# A minibinder for a DUF1540 domain-containing protein

The starting design is an 87-residue helical minibinder that lays its first two helices across the loops of its target, a DUF1540 domain-containing protein from Actinomycetes.

Target sequence: MQLPVISECAAESCAYNNDHTCHAVAITVGDLSDPVCETFMSADMEGGEPSVTGRVGACKMADCRHNTGLECHAPSITVGYERESVDCLTYAQA

Starting design: SKEDDIKVIVIRLKILIIEGKLNPGSQKIIVLNFKKQLKKLKKVLPKDKTIQKLVKKFNSIDDDDFDEKVVVINLIIEQAEKVLASQ

Here is the predicted structure of the unmutated complex.
């Protein structure tokens, strides 16, 4: 079973984003009650590895129907802005 | 839970080590990410004296000495995993 890819990320200000593709090796999702991309970083430099498309390494959103034991089991996720944060847009309360 | 917070911090630190090996040009942003995660870890384990000592050691290493910082990050991971195992 493979970890889900980030099929698209709209957060163009993120150091890991290039042309809506996430180049982090993996992201972590969740902060308090928000499905925030914890890996998001607004910086003047590029991060990650250009040959890699990011996957979900862990998710703290225990109430998401896709989550089992900190693992996401969705086919893929999308990431984007949700008001004041960059969030997993695939989050779905069970 | 504090247990889940520690687990995710450990996963993030391990991912950052891999990123720095795959792309040495990203090591400066990796160091910033290490600092962010260590701040979170100190918040979750505020009374762990080994973590306090190791974070001080990490901060004493020049940011350009990436390999030396990774040695300390691995020690921090080891301590965090010991805490998880004692649950």
């Amino acid at each position: 079973m493979q970890l889900p890819v980030i099929s698209e990320c709209a957060a163009e200000s993120c150091a890991y984003n290039n042309d809506h593709t996430c180049h982090a090796v993996a992201i972590t999702v969740g902060d308090l009650s928000d499905p925030v991309c914890e890996t998001f970083m607004s910086a003047d430099m590029e991060g990650g590895e250009p040959s890699v498309t990011g996957r979900v390494g862990a998710c703290k959103m225990a109430d998401c129907r896709h989550n089992t034991g900190l693992e996401c089991h969705a086919p893929s996720i999308t990431v984007g802005y949700e008001r004041e944060s960059v969030d997993c847009l695939t989050y779905a309360q069970a | 839970s504090k247990e889940d917070d520690i687990k995710v911090i450990v996963i993030r630190l391990k991912i950052l080590i891999i990123e720095g090996k795959l792309n040495p040009g990203s090591q400066k942003i990796i160091v910033l990410n290490f600092k962010k995660q260590l701040k979170k870890l100190k918040k979750v384990l505020p009374k762990d004296k080994t973590i306090q000592k190791l974070v001080k050691k990490f901060n004493s290493i020049d940011d350009d000495d990436f390999d030396e910082k990774v040695v300390v990050i691995n020690l921090i991971i080891e301590q965090a995993e010991k805490v998880l195992a004692s649950q």

Binder helix 1 runs from target Leu70 and Lys60, past Thr28 and Ala26, to Val25 and Tyr16. The following loop meets target Gly48, and helix 2 returns over target Met45, Met41 and Glu38. All structures and binding outcomes here come from computation, not measurement.

## Round 1: Leu22→Trp, Asn23→Ile, Ile30→Asn

Introduced together, these edits are a predicted setback for binding. Trp22 gives up leucine's contact with target Glu49, and Ile23 replaces a hydrogen bond to the target's Gly48 backbone with packing. Asn30 gains a hydrogen bond to target Tyr16, apparently too little to compensate.

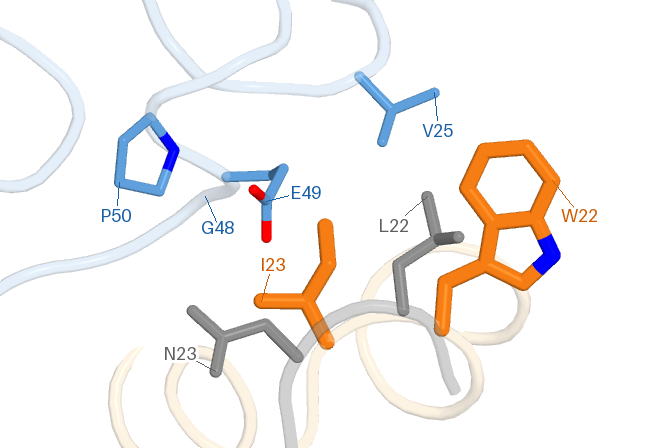
Asn23→Ile and Leu22→Trp near target Gly48 and Glu49, with old side chains gray, new ones orange and target residues blue. Here and below, any dashes link polar atoms that lie close in one sampled model; only those that persist from model to model count as bonds in the text.

## Round 2: Arg12→Asp, Lys28→Glu, Ile29→Leu

With these edits, the target is expected to find the binder a far looser partner. Asp12 keeps target Thr28 but loses Ala26 and Thr39. Glu28 packs against target Met45, while Leu29 trades target Gly47 for Ala15 and Tyr16. Swapping two positive charges for negative ones may suit this acidic target poorly.

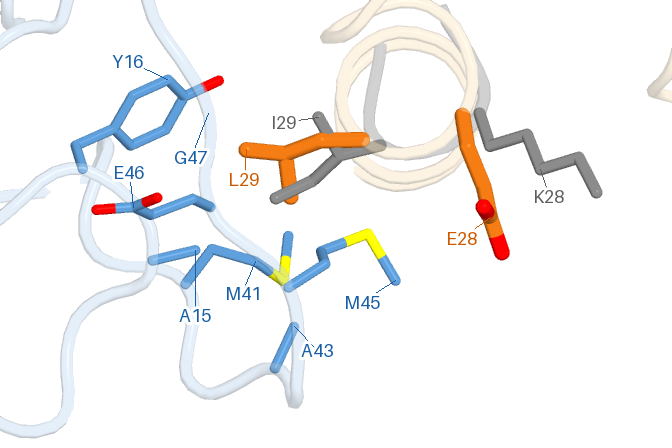
Ile29→Leu and Lys28→Glu near target Tyr16, Met41 and Met45.

## Round 3: Lys2→Met, Asn33→Gln

With this pair, the modelled association improves, and both edits are carried forward. Position 2 has no lasting target contact either way. Gln33 keeps asparagine's hydrogen bond to target Tyr16 and its packing on Met41, and adds a hydrogen bond to the Thr39 backbone. That extra reach is the likelier cause, though the edits are not tested separately.

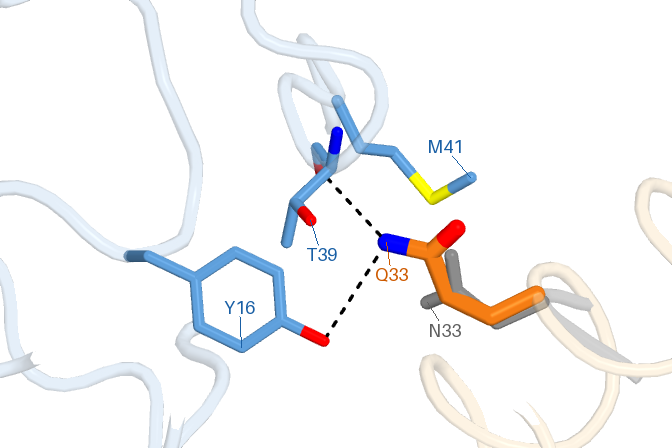
Asn33→Gln beside target Tyr16, Thr39 and Met41.

## Round 4: Ile15→Leu

This variant's predicted affinity is lower than that of the best design so far. Isoleucine rests on target Val25 and Ala26, whereas leucine retains only Ala26. The two are isomers, so the position of the branch probably matters.

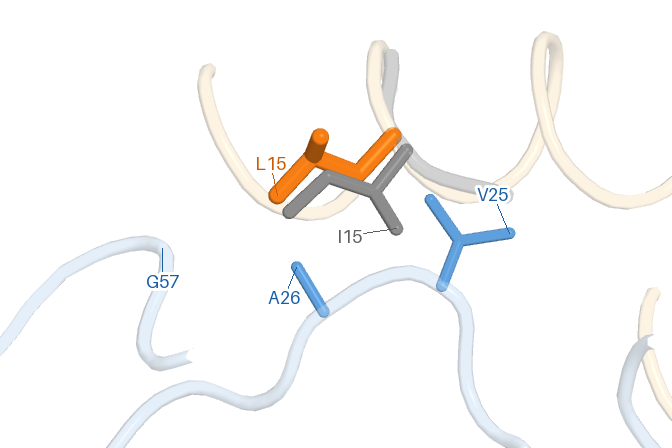
Ile15→Leu beside target Val25 and Ala26.

## Round 5: Lys36→Leu

This edit is a computed setback for binding. Lysine forms a salt bridge with target Glu38 and a hydrogen bond to its backbone. Leucine can make neither and only grazes target Met41. Binder Gln33 and Gln37 also lose hydrogen bonds, suggesting that these polar contacts support one another.

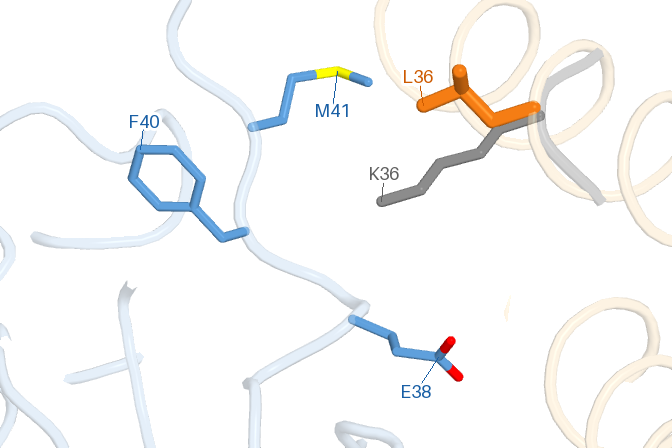
Lys36→Leu near target Glu38, Phe40 and Met41.

## Round 6: Gln33→Glu

Given this edit, the target is predicted to hold the binder more loosely. Glu33 keeps target Tyr16 and Met41 but loses the hydrogen bond to the Thr39 backbone, plausibly because a carboxylate cannot donate one as an amide can. Binder Glu19 also lets go of target Tyr16.

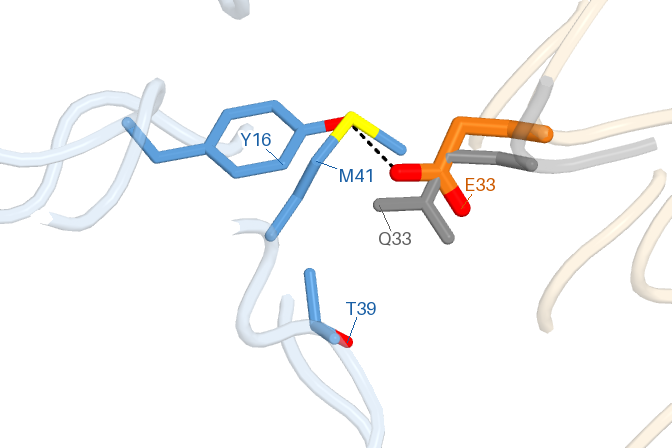
Gln33→Glu beside target Tyr16, Thr39 and Met41.

## Round 7: Ile15→Arg

With this edit, the modelled association deteriorates sharply. No reliable binding arrangement emerges, so the new contacts are unknown. A long, charged side chain is presumably a poor fit for the small nonpolar patch that isoleucine covers at target Val25 and Ala26.

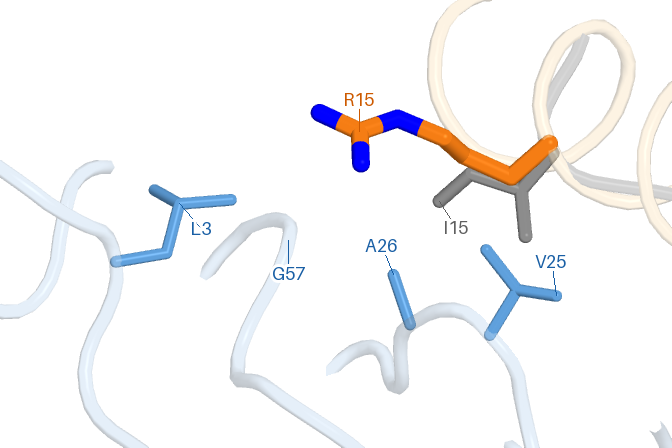
Ile15→Arg near target Val25, Ala26 and Gly57.

## Round 8: Leu32→Met

The variant's computed affinity is about the same as that of the best design so far, and Leu32 stays. Both side chains lie against target Met41, which seems to accept either hydrophobic neighbour.

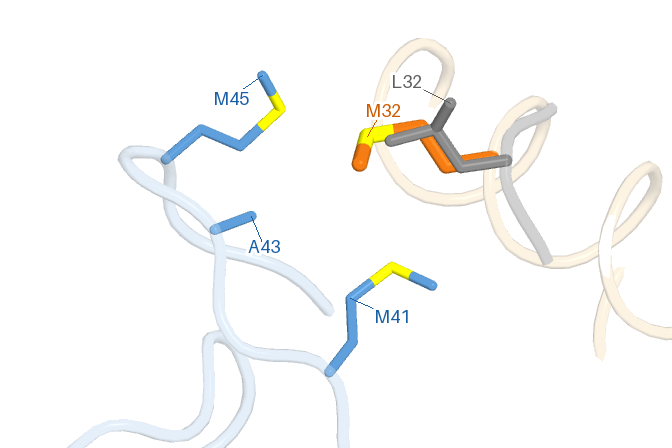
Leu32→Met near target Met41, Ala43 and Met45.

## Round 9: Leu16→Phe, Asn23→Asp, Ser26→Ile

Together these edits are a large predicted setback, leaving no dependable model of the complex. Previously, Leu16 brushes target Tyr16, Asn23 hydrogen-bonds to the Gly48 backbone and Ser26 sits against Gly47. Added bulk or a new negative charge could disturb this close approach, but no single edit can be blamed.

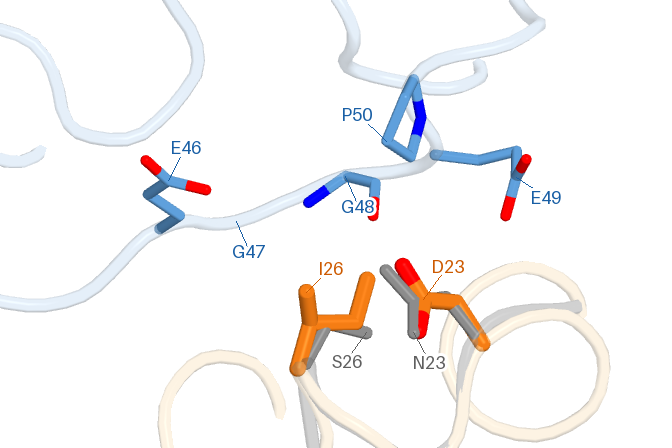
Ser26→Ile and Asn23→Asp near target Gly47 and Gly48, with the variant laid onto the earlier design's pose.

## Round 10: Glu19→Tyr, Gln33→Trp

If this pair is built in, the target is expected to find the binder a much looser partner. The variant has no trustworthy placement. Both original residues hydrogen-bond to target Tyr16 and to nearby target backbone, Glu19 at Val25 and Gln33 at Thr39. Large aromatic rings probably cannot reproduce that network.

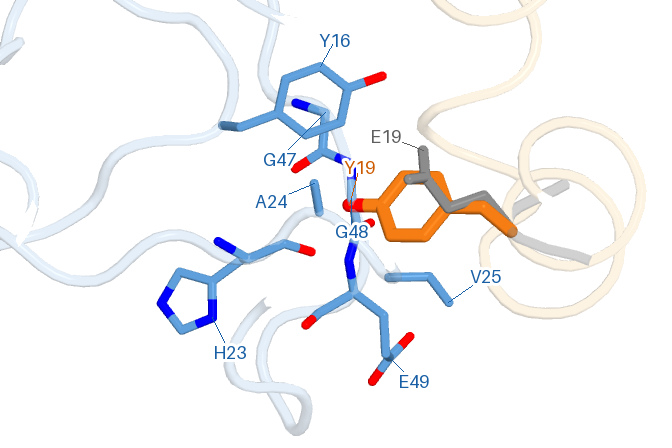
Glu19→Tyr near target Tyr16, Val25 and Gly48, with the variant laid onto the earlier design's pose.

## Round 11: Arg12→Gln, Leu13→Phe, Ala80→Gln

With these edits, the predicted association improves, and all three are kept. Gln12 stays against target Thr28 and hydrogen-bonds to Thr39 in place of arginine's bond to the Ala26 backbone. Binder Lys36 exchanges its salt bridge with target Glu38 for a hydrogen bond to the Phe40 backbone. Positions 13 and 80 make no persistent target contact, and the credit cannot be apportioned.

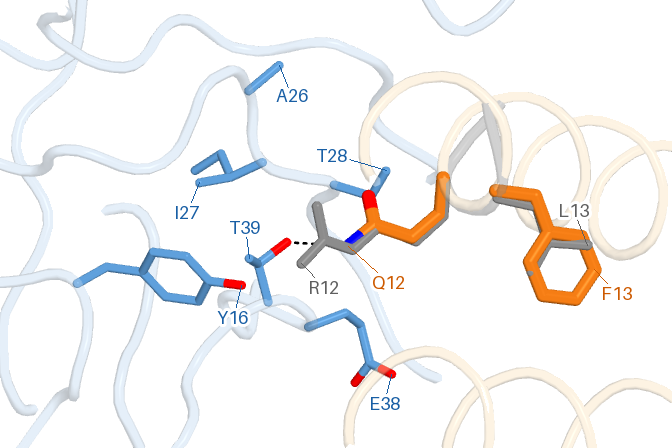
Arg12→Gln and Leu13→Phe near target Ala26, Thr28 and Thr39.

## Round 12: Leu16→Glu, Leu22→Asn, Leu32→Val

This variant's predicted affinity is far below that of the best design so far. No convincing complex is found. Leu32 had packed against target Met41, while the other two leucines made only glancing contacts. Losing so much hydrophobic surface may undermine the binder's fold as well as its interface.

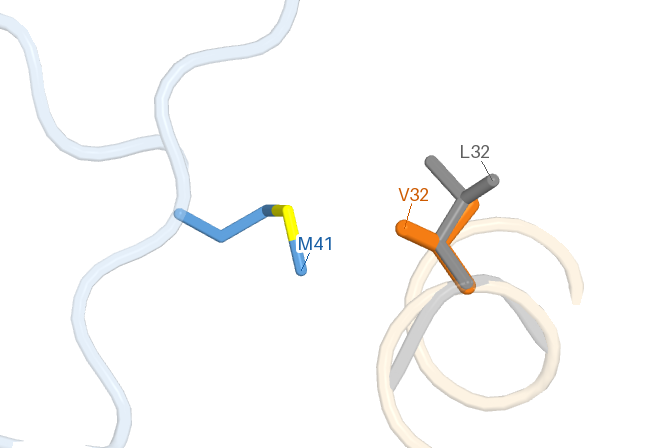
Leu32→Val near target Met41, with the variant laid onto the earlier design's pose.

## Round 13: Asp63→Asn

This edit is essentially neutral for computed binding and is not kept. Neither side chain engages the target from this binder loop, so the charge here appears to matter little.

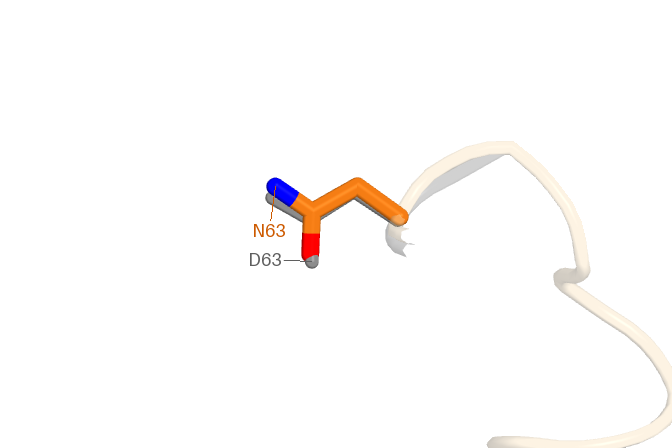
Asp63→Asn, with no target residue close enough to be drawn.

## Round 14: Gln12→Lys, Pro24→Ala

With this pair, the target is predicted to find the binder about as good a partner as before, and neither edit is retained. Lys12 preserves the contact with target Thr28 and the hydrogen bond to Thr39, and adds a salt bridge with Glu38. Position 24 stays off the interface. An extra salt bridge need not bring a net gain.

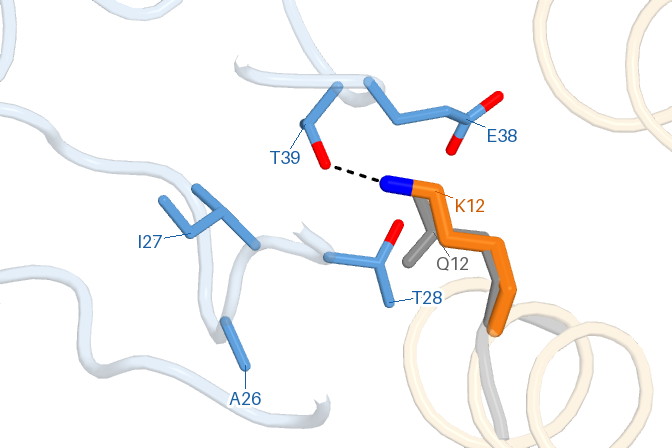
Gln12→Lys near target Thr28, Glu38 and Thr39.

## Round 15: Lys7→Trp, Val8→Ile, Gln12→Leu

With these edits, the modelled association deteriorates greatly. Trp7 adds packing on target Ala58, and Ile8 trades target Leu70 for Cys59. Leu12 still touches target Thr28 but cannot hydrogen-bond to Thr39, and binder Gln33 loses its bond to target Tyr16. The added hydrophobic bulk seems a poor exchange for these polar contacts.

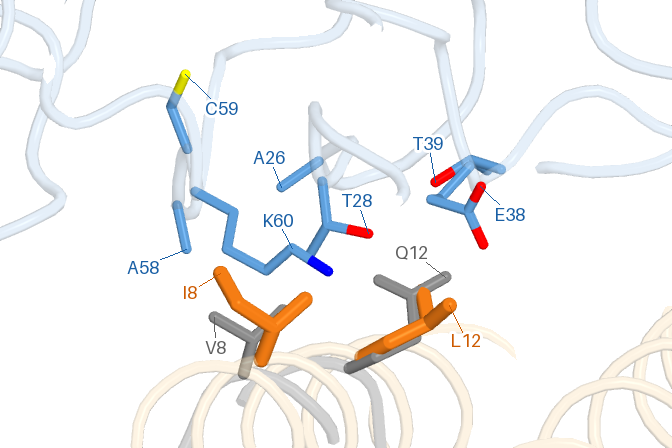
Val8→Ile and Gln12→Leu near target Thr28, Thr39, Ala58 and Lys60.

## Round 16: Gly20→Ala

The variant's predicted affinity is higher than that of the best design so far, and Ala20 is carried forward. Neither residue holds a contact with the target, but the neighbours shift. Binder Ile18 and Leu22 now pack against target Val25 and Glu49 respectively, and binder Glu19 moves its backbone hydrogen bond from target Val25 to Gly48. Alanine favors helices more than glycine does, so it may steady the end of helix 1.

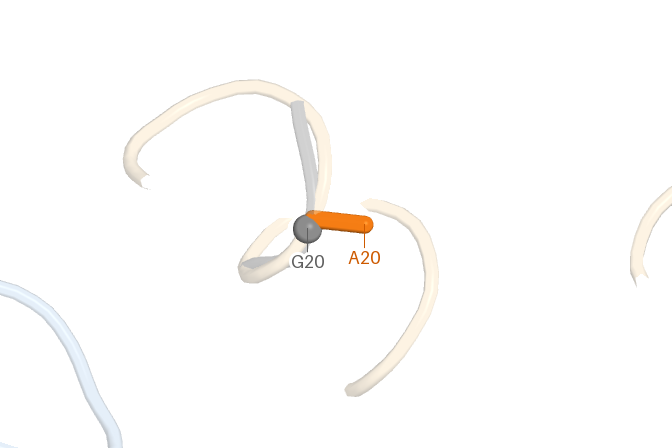
Gly20→Ala, with no target residue near enough to be drawn.

## Round 17: Gln33→Thr

This edit is a predicted setback for binding. Threonine only skims target Tyr16 and Met41, losing glutamine's hydrogen bonds to Tyr16 and the Thr39 backbone. It is polar but probably too short to span the gap.

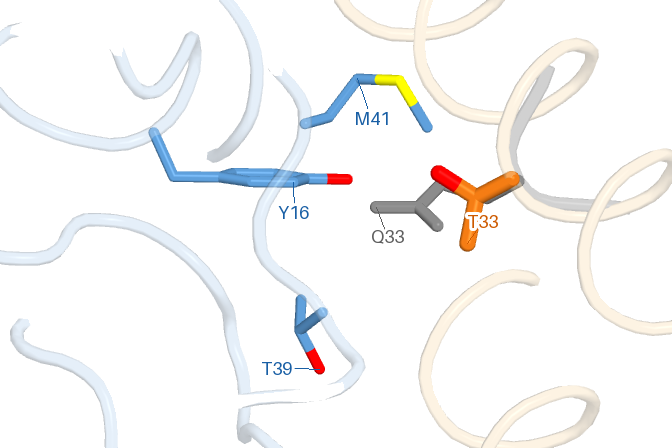
Gln33→Thr beside target Tyr16, Thr39 and Met41.

## Round 18: Val8→Phe, Glu19→Ser, Leu22→Arg

With these edits, the target is expected to find the binder a far looser partner. Phe8 trades target Thr28 for Cys59, and Ser19 forfeits the hydrogen bonds to target Tyr16 and Gly48. Binder Lys7, Gln12 and Ile15 also lose packing. Arg22 gains a salt bridge with target Glu49, which seems not to offset losses along the whole helix.

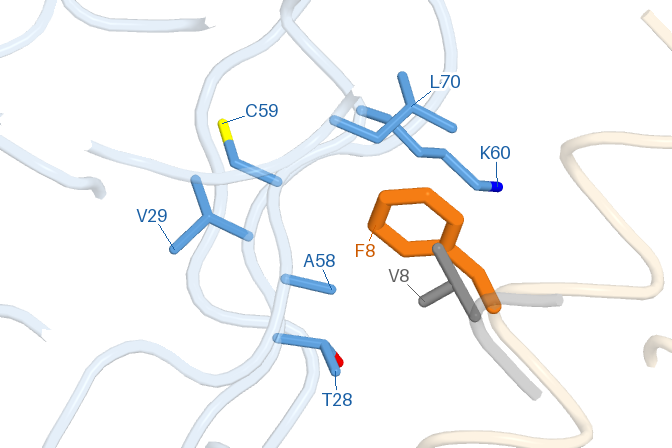
Val8→Phe near target Thr28, Ala58, Lys60 and Leu70.

## Round 19: Ile11→Glu, Leu16→Ile

With this pair, the computed association weakens greatly. Glu11 still lies against target Ala58, placing a charge on a nonpolar surface, while Ile16 loses leucine's light touch on target Tyr16. Binder Glu19 also loses its hydrogen bond to that tyrosine. Either edit could contribute.

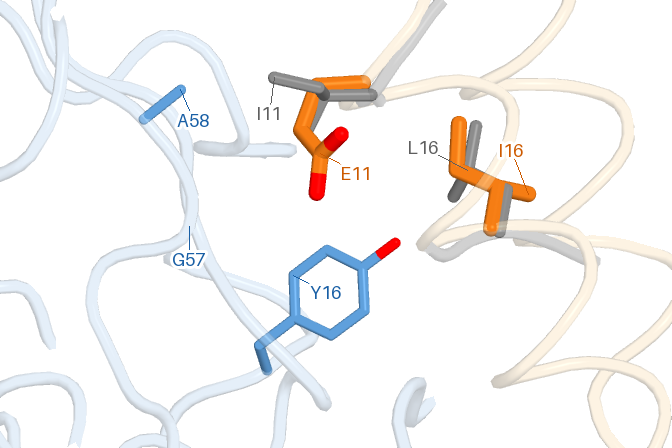
Ile11→Glu and Leu16→Ile near target Tyr16, Gly57 and Ala58.

## The resulting design

The best design overall is that of round 16, carrying Lys2→Met, Arg12→Gln, Leu13→Phe, Gly20→Ala, Asn33→Gln and Ala80→Gln. It is predicted to bind far better than the start, with a confidently modelled interface.

Final design: SMEDDIKVIVIQFKILIIEAKLNPGSQKIIVLQFKKQLKKLKKVLPKDKTIQKLVKKFNSIDDDDFDEKVVVINLIIEQQEKVLASQ

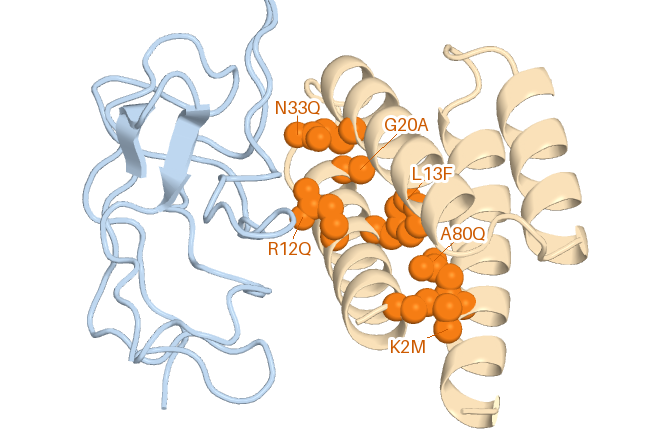
The whole final complex, with the target pale blue, the binder pale orange and side chains that differ from the start as orange spheres.

## What this target wants from a binder

The predictions favor compact hydrophobic side chains along helix 1: Val8 among target Thr28, Ala58, Lys60 and Leu70, Ile11 on Ala58, and Ile15 on Val25 and Ala26. On helix 2, Ile29 covers target Met41 and Met45, and position 32 accepts leucine or methionine.

They also favor polar side chains with enough reach. Binder Glu19 and Gln33 both hydrogen-bond to target Tyr16 and to target backbone, and Lys36 reaches the backbone around target Glu38. Glutamine or lysine at position 12 bonds to target Thr39, while Asn23 meets target Gly48. Alanine is preferred to glycine at position 20.

The edits to avoid, by these predictions, are leucine or arginine at binder position 15, glutamate or threonine at 33, and leucine at 36. Aromatic rings at 8, 19 or 33 and new acidic residues at 11, 12, 16 or 23 also look unfavorable, though that evidence comes only from combined edits.